A phenylalanine near the start of a long, largely nonpolar helical face marked the binding site on the target, a transcriptional regulator of the XRE family. Against it lay a helical minibinder of 63 residues. Every structure and every change in binding described here was computed, and none was measured at the bench.

Target sequence: MTKRVFEDIKAGLEEAIAIAQGDIGEARIHVPSSIDVRGLRKRLGLTQGQFADRYGFSIGAVRDWEQGRATPEGATRAFLLVIEREPEAVERALRAA

Starting binder: SPADARRRRRIEESLVIIRAYAASARFLKEHGPDDPDTRELIRLYEEAVVAFKQLVERLRAQL

The binder's second helix ran along the target from M1 to A20, laying L41, L44, Y45, A48, F52 and L55 against a strip that included target F6, I9, L13 and I17. Its first helix reached a more distant stretch of the target's chain, meeting A75, F79, E86 and A89. This design served as the first lead, and each mutant was made from, and compared with, the lead current at the time.

The first mutant carried Y45T, replacing a second-helix tyrosine that rested against target I9 and L13. The predicted effect on affinity was severely detrimental. No reliable bound arrangement emerged, so the threonine's contacts could not be described. A small, branched side chain probably could not cover the nonpolar surface that the ring had covered, and the tyrosine was retained.

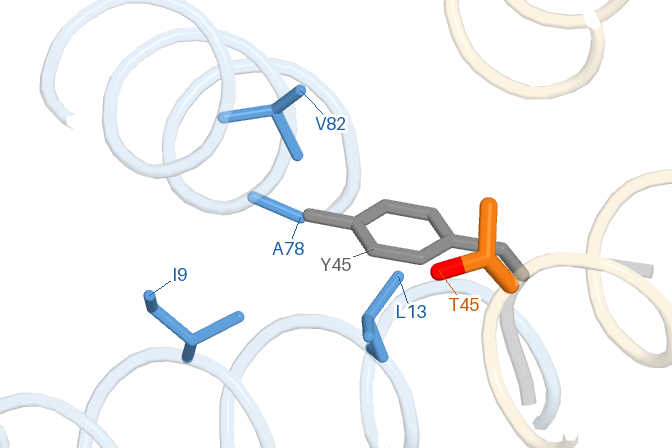
Y45T beside target I9, L13, A78 and V82, with the old side chain in gray, the new one in orange and target residues in blue. Only one of the repeated predictions is pictured each time, with dashes for its possible hydrogen bonds; only those that persist from model to model count as bonds in the text.

In the first helix, L28Y enlarged a leucine that only grazed target M1. The change seemed to do nothing for modelled binding. The tyrosine did settle against M1, but a contact with the end of a chain, which is often mobile, may have been worth little. The current lead stood.

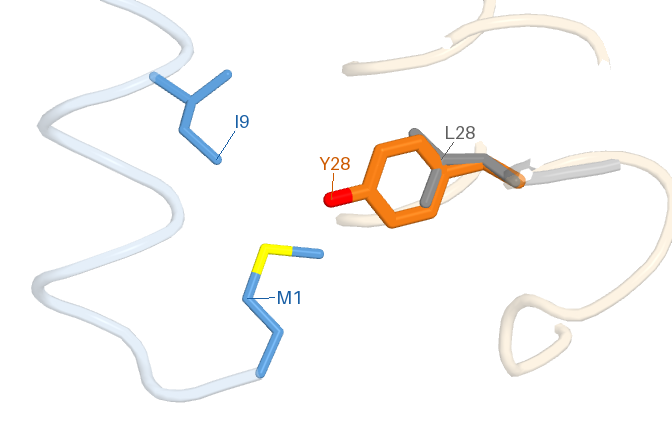
L28Y near target M1 and I9, with the old binder superimposed on the new pose.

The substitution I17F put an aromatic ring at a first-helix position that had lightly brushed target A75. Predicted affinity was essentially unchanged. The ring met target A75, T76 and F79, binder V16 reached F79, and binder Y45 reached V82, while binder Y21 exchanged A75 for A78. The packing had apparently been rearranged without becoming a better fit, and the isoleucine stayed.

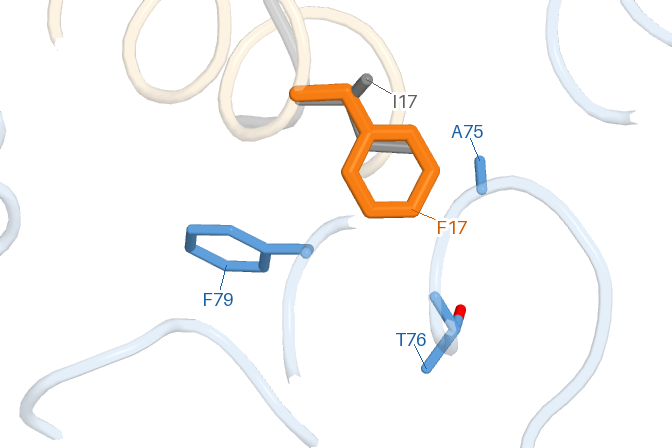
I17F with target A75, T76 and F79.

A turn further along, A20Q lengthened a binder alanine that lay against target F79. This left the binder neither more nor less sticky in the prediction. The glutamine kept that contact and added a hydrogen bond to the backbone of target Y55, which perhaps only repaid the cost of taking the amide out of water. It was not adopted.

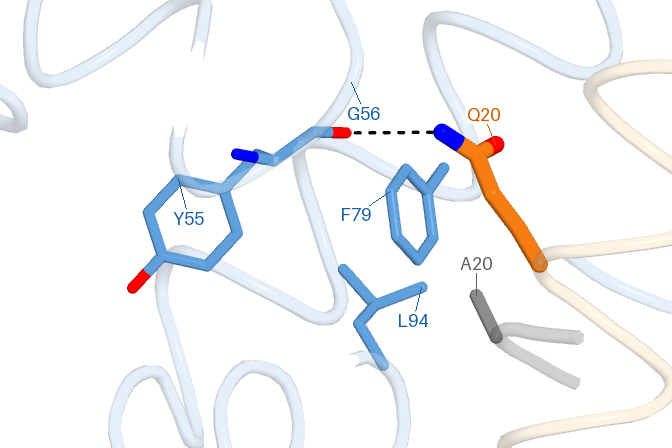
A20Q among target Y55, G56, F79 and L94.

The substitution S24Q replaced a first-helix serine that had no consistent contact with the target. Its computed effect on affinity was beneficial, and the mutant became the current lead. The glutamine lay against target A89 and hydrogen-bonded to R92, presumably because it could span a gap that serine could not. The binder also shifted: its R10 met target A75 and its E13 bonded to target T76, while its A20 left F79 and its Y21 left A75. The gain may therefore have owed something to the new seating as well.

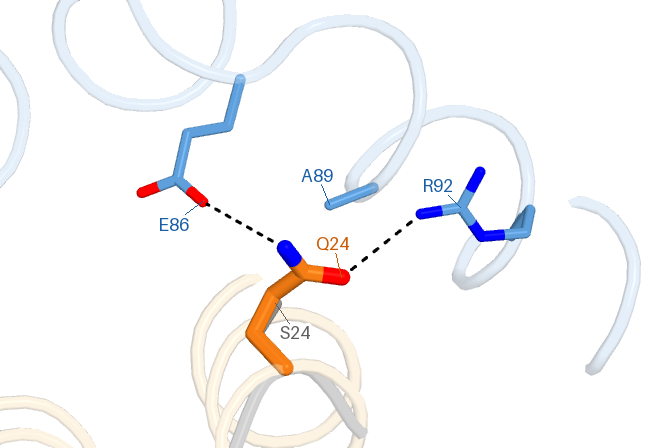
S24Q near target E86, A89 and R92, with the old binder superimposed on the new pose.

On that background, E13Q neutralized the first-helix glutamate that bonded to target T76 and touched both T76 and F79. The change seemed to help predicted binding, and it joined S24Q in the current lead. The glutamine preserved those contacts and added a hydrogen bond to the T76 backbone. An amide can donate a hydrogen bond where a carboxylate can only accept one, and it is cheaper to bury, so either property could have suited this site.

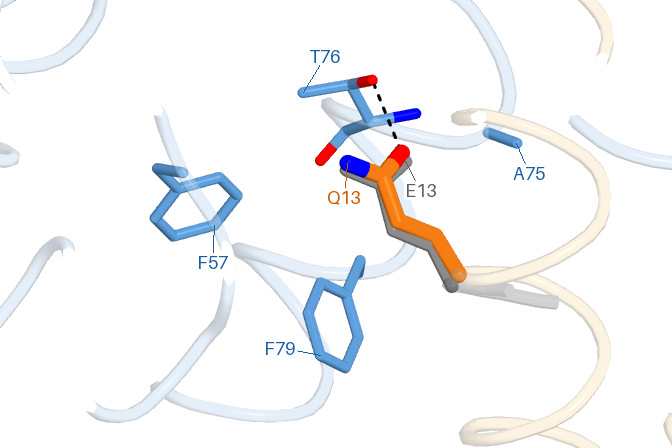
E13Q with target F57, A75, T76 and F79.

The next mutant, Q24S, put serine back in place of the glutamine, which by then bonded to target E86 and R92 and rested on A89. Modelled affinity was sharply reduced. The serine still bonded to E86 but lost R92 and A89, and new contacts of binder A20 with target V90 and binder Y21 with target A16 did not compensate. This again suggested that reach mattered at position 24, and the glutamine was kept.

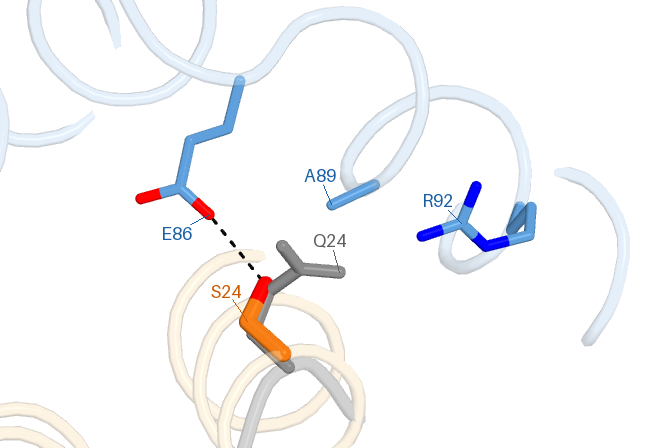
Q24S with target E86, A89 and R92.

At the adjacent position, A23F replaced a binder alanine that had no lasting partner on the target. It rendered the binder far less sticky in the prediction. The ring found target A89, but the binder moved, separating its R10 from target A75 and costing its Q13 the packing and side-chain hydrogen bond with T76. The added bulk had probably levered the first helix out of position, and the mutant was set aside.

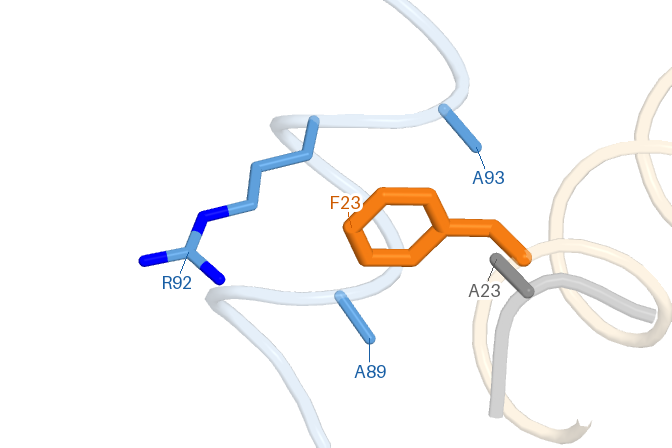
A23F near target A89, R92 and A93.

Earlier in the same helix, R10A shortened an arginine that bonded to the backbone of target E73 and leaned on A75. The expected effect on affinity was beneficial, so the current lead now carried R10A, E13Q and S24Q. The alanine scarcely reached A75, while binder R19 gained a contact with target A97. These contacts did not readily explain the gain, although pinning down a long, charged side chain may have cost more than its hydrogen bond returned.

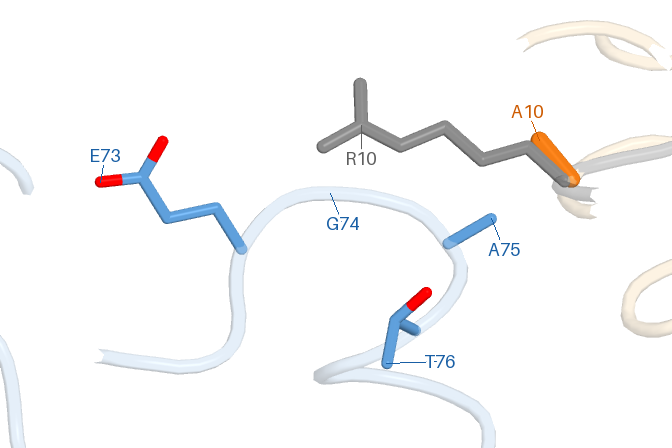
R10A beside target E73, G74, A75 and T76.

Near the end of the second helix, R58M removed an arginine that bonded to the backbone of target A20. The change seemed to make no difference to computed binding. The methionine lay against target D23 and I24 instead, apparently trading one minor peripheral interaction for another. It was not carried forward.

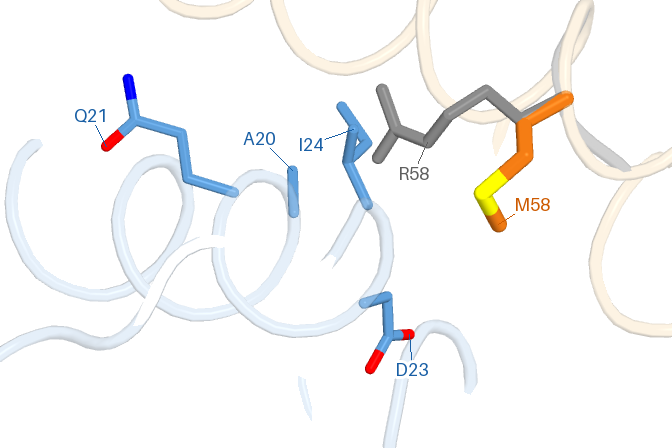
R58M with target A20, Q21, D23 and I24.

At the other end of that helix, D37P replaced an aspartate that formed a salt bridge with target K3 and touched F6. Predicted affinity stayed about the same, as did the current lead's sequence in every position. The proline kept the F6 contact without the salt bridge, binder E40 moved its packing from target F6 to K10, and binder R19 left target A97. Proline is often tolerated in the first turn of a helix, which may be why it did no harm.

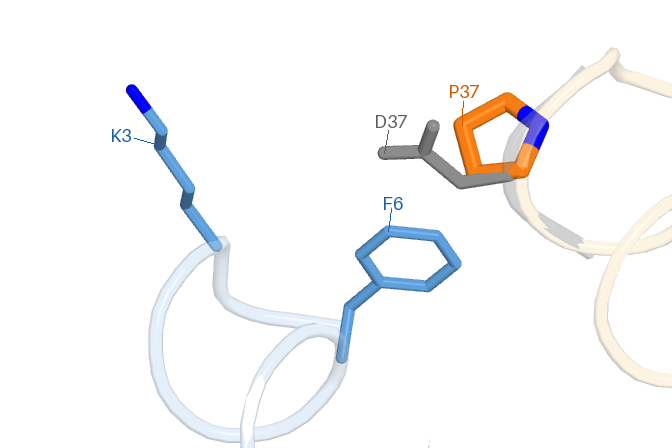
D37P beside target K3 and F6.

The substitution E40R reversed the charge of a second-helix glutamate that paired with target K10 and touched F6. The modelled binder was no more or less sticky for it. The arginine stayed against F6 and the salt bridge disappeared, suggesting that this ion pair contributed little, as is common where water can compete. The current lead kept its glutamate.

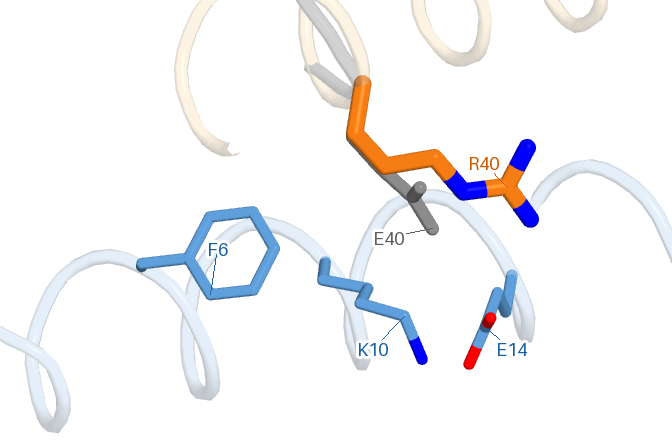
E40R with target F6, K10 and E14.

Midway along the second helix, E47D shortened a glutamate that rested on target I17. No appreciable effect on affinity was predicted, and the substitution was dropped. The aspartate only skimmed I17, while binder E40 gained packing against target K10. The contact made by position 47 was probably a marginal one.

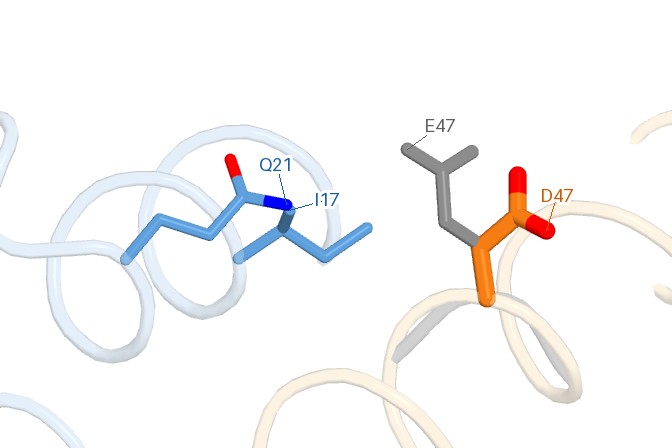
E47D near target I17 and Q21.

Back in the first helix, R19H exchanged an arginine that bonded to the backbone of target A93 and touched A97. The change seemed neither to help nor to hurt predicted binding. The histidine gave up both interactions and set its ring against A93, apparently an even trade near the target's C terminus. The arginine remained.

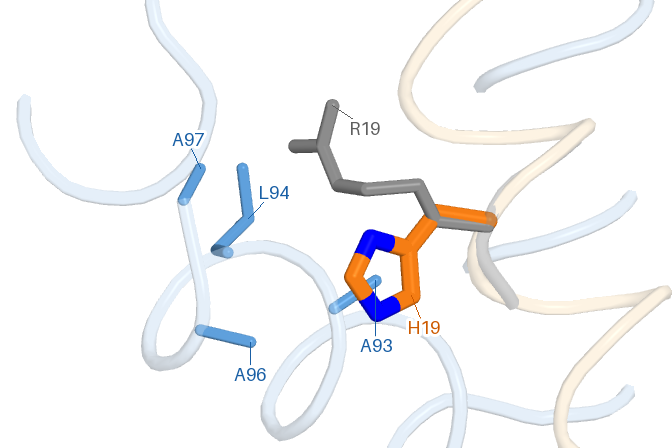
R19H with target A93, L94, A96 and A97.

The A51K mutant extended a second-helix alanine that lay just within reach of target I17, A20 and Q21. Computed affinity was effectively unchanged. The lysine ran alongside Q21, and may have left its charge in water while burying little new surface. It was not taken into the current lead.

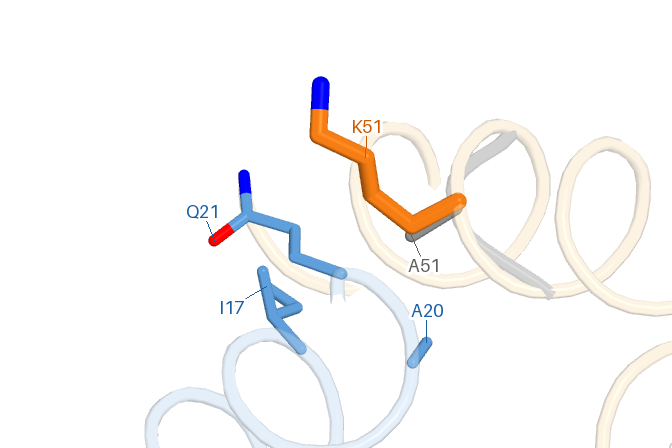
A51K beside target I17, A20 and Q21.

With D37E, the binder aspartate that paired with target K3 and touched F6 grew by one methylene group. This left the binder about as sticky as before in the prediction, and the aspartate stayed. The glutamate held on to F6 but lost the salt bridge despite keeping the charge. Together with the proline mutant, it implied that the pairing with K3 was dispensable.

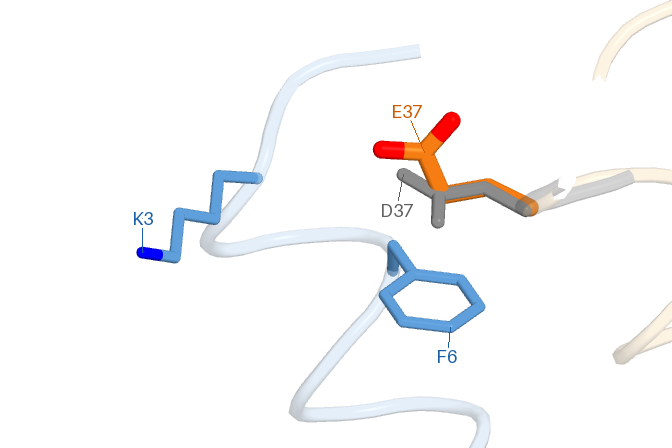
D37E beside target K3 and F6.

The substitution E47Q removed the charge from the binder glutamate lying against target I17. No effect on affinity was expected from the resulting model. The glutamine made the same contact, and since aspartate had also been tolerated, neither charge nor exact length appeared important here. The current lead was retained.

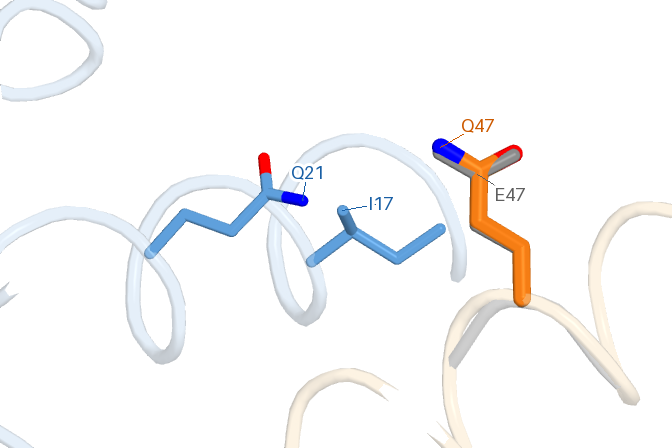
E47Q near target I17 and Q21.

In R58Q, a shorter, neutral side chain replaced the binder arginine bonded to the backbone of target A20. Predicted affinity was again about the same, and the substitution was not kept. The glutamine found no stable partner, and binder R19 lost its contact with target A97. As with methionine at this position, the backbone hydrogen bond seemed to be expendable.

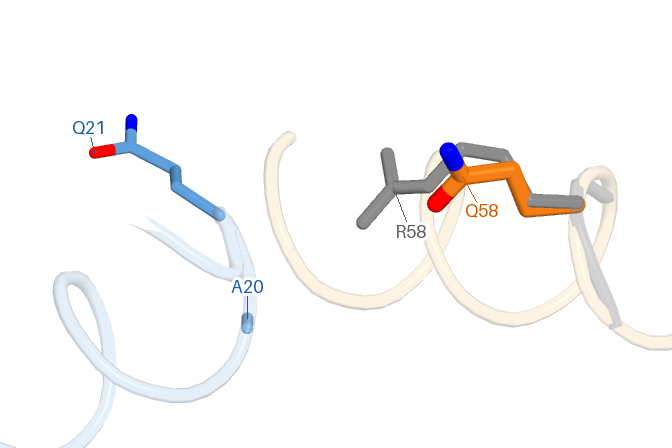
R58Q near target A20 and Q21.

The best design overall thus combined R10A, E13Q and S24Q, all in the first helix. It was predicted to bind far better than the starting design, and its interface was modelled with confidence.

Final binder: SPADARRRRAIEQSLVIIRAYAAQARFLKEHGPDDPDTRELIRLYEEAVVAFKQLVERLRAQL

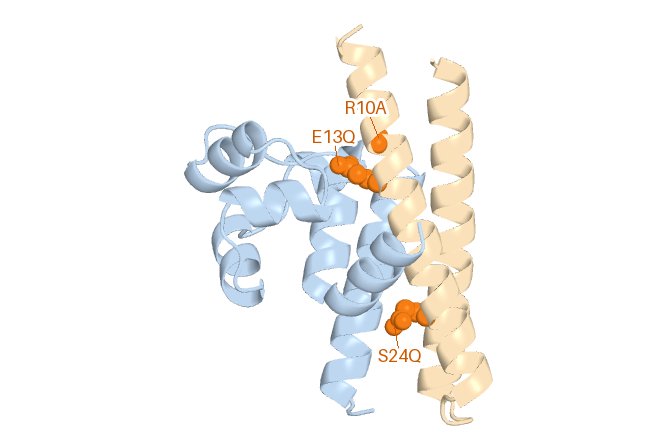
The final complex, with the target in pale blue, the binder in pale orange and the side chains changed by R10A, E13Q and S24Q as orange spheres.

Taken together, the predictions favored a nonpolar core flanked by well-placed amides. In the binder's second helix, L41, L44, Y45, A48, F52 and L55 covered the target strip from F6 to A20, and in its first helix V16, I17, A20 and Y21 covered a patch that included target F79, V82, A89 and L94. Most of these were implicated by their contacts alone, but position 45 strongly preferred tyrosine to threonine, and in the final design that tyrosine both lay on target L13 and bonded to E86. Glutamine was favored at binder position 13, where it engaged the side chain and backbone of target T76, and at position 24, where it reached target E86, A89 and R92. Position 10 fared better with alanine than with arginine.

Binder positions 19, 28, 37, 40, 47, 51 and 58 tolerated the substitutions tried without predicted gain, and extra contacts from positions 17 and 20 brought none either. What the predictions argued against was shrinking the side chain at binder position 45 or 24, or placing a bulky ring at position 23, where it appeared to unseat the first helix.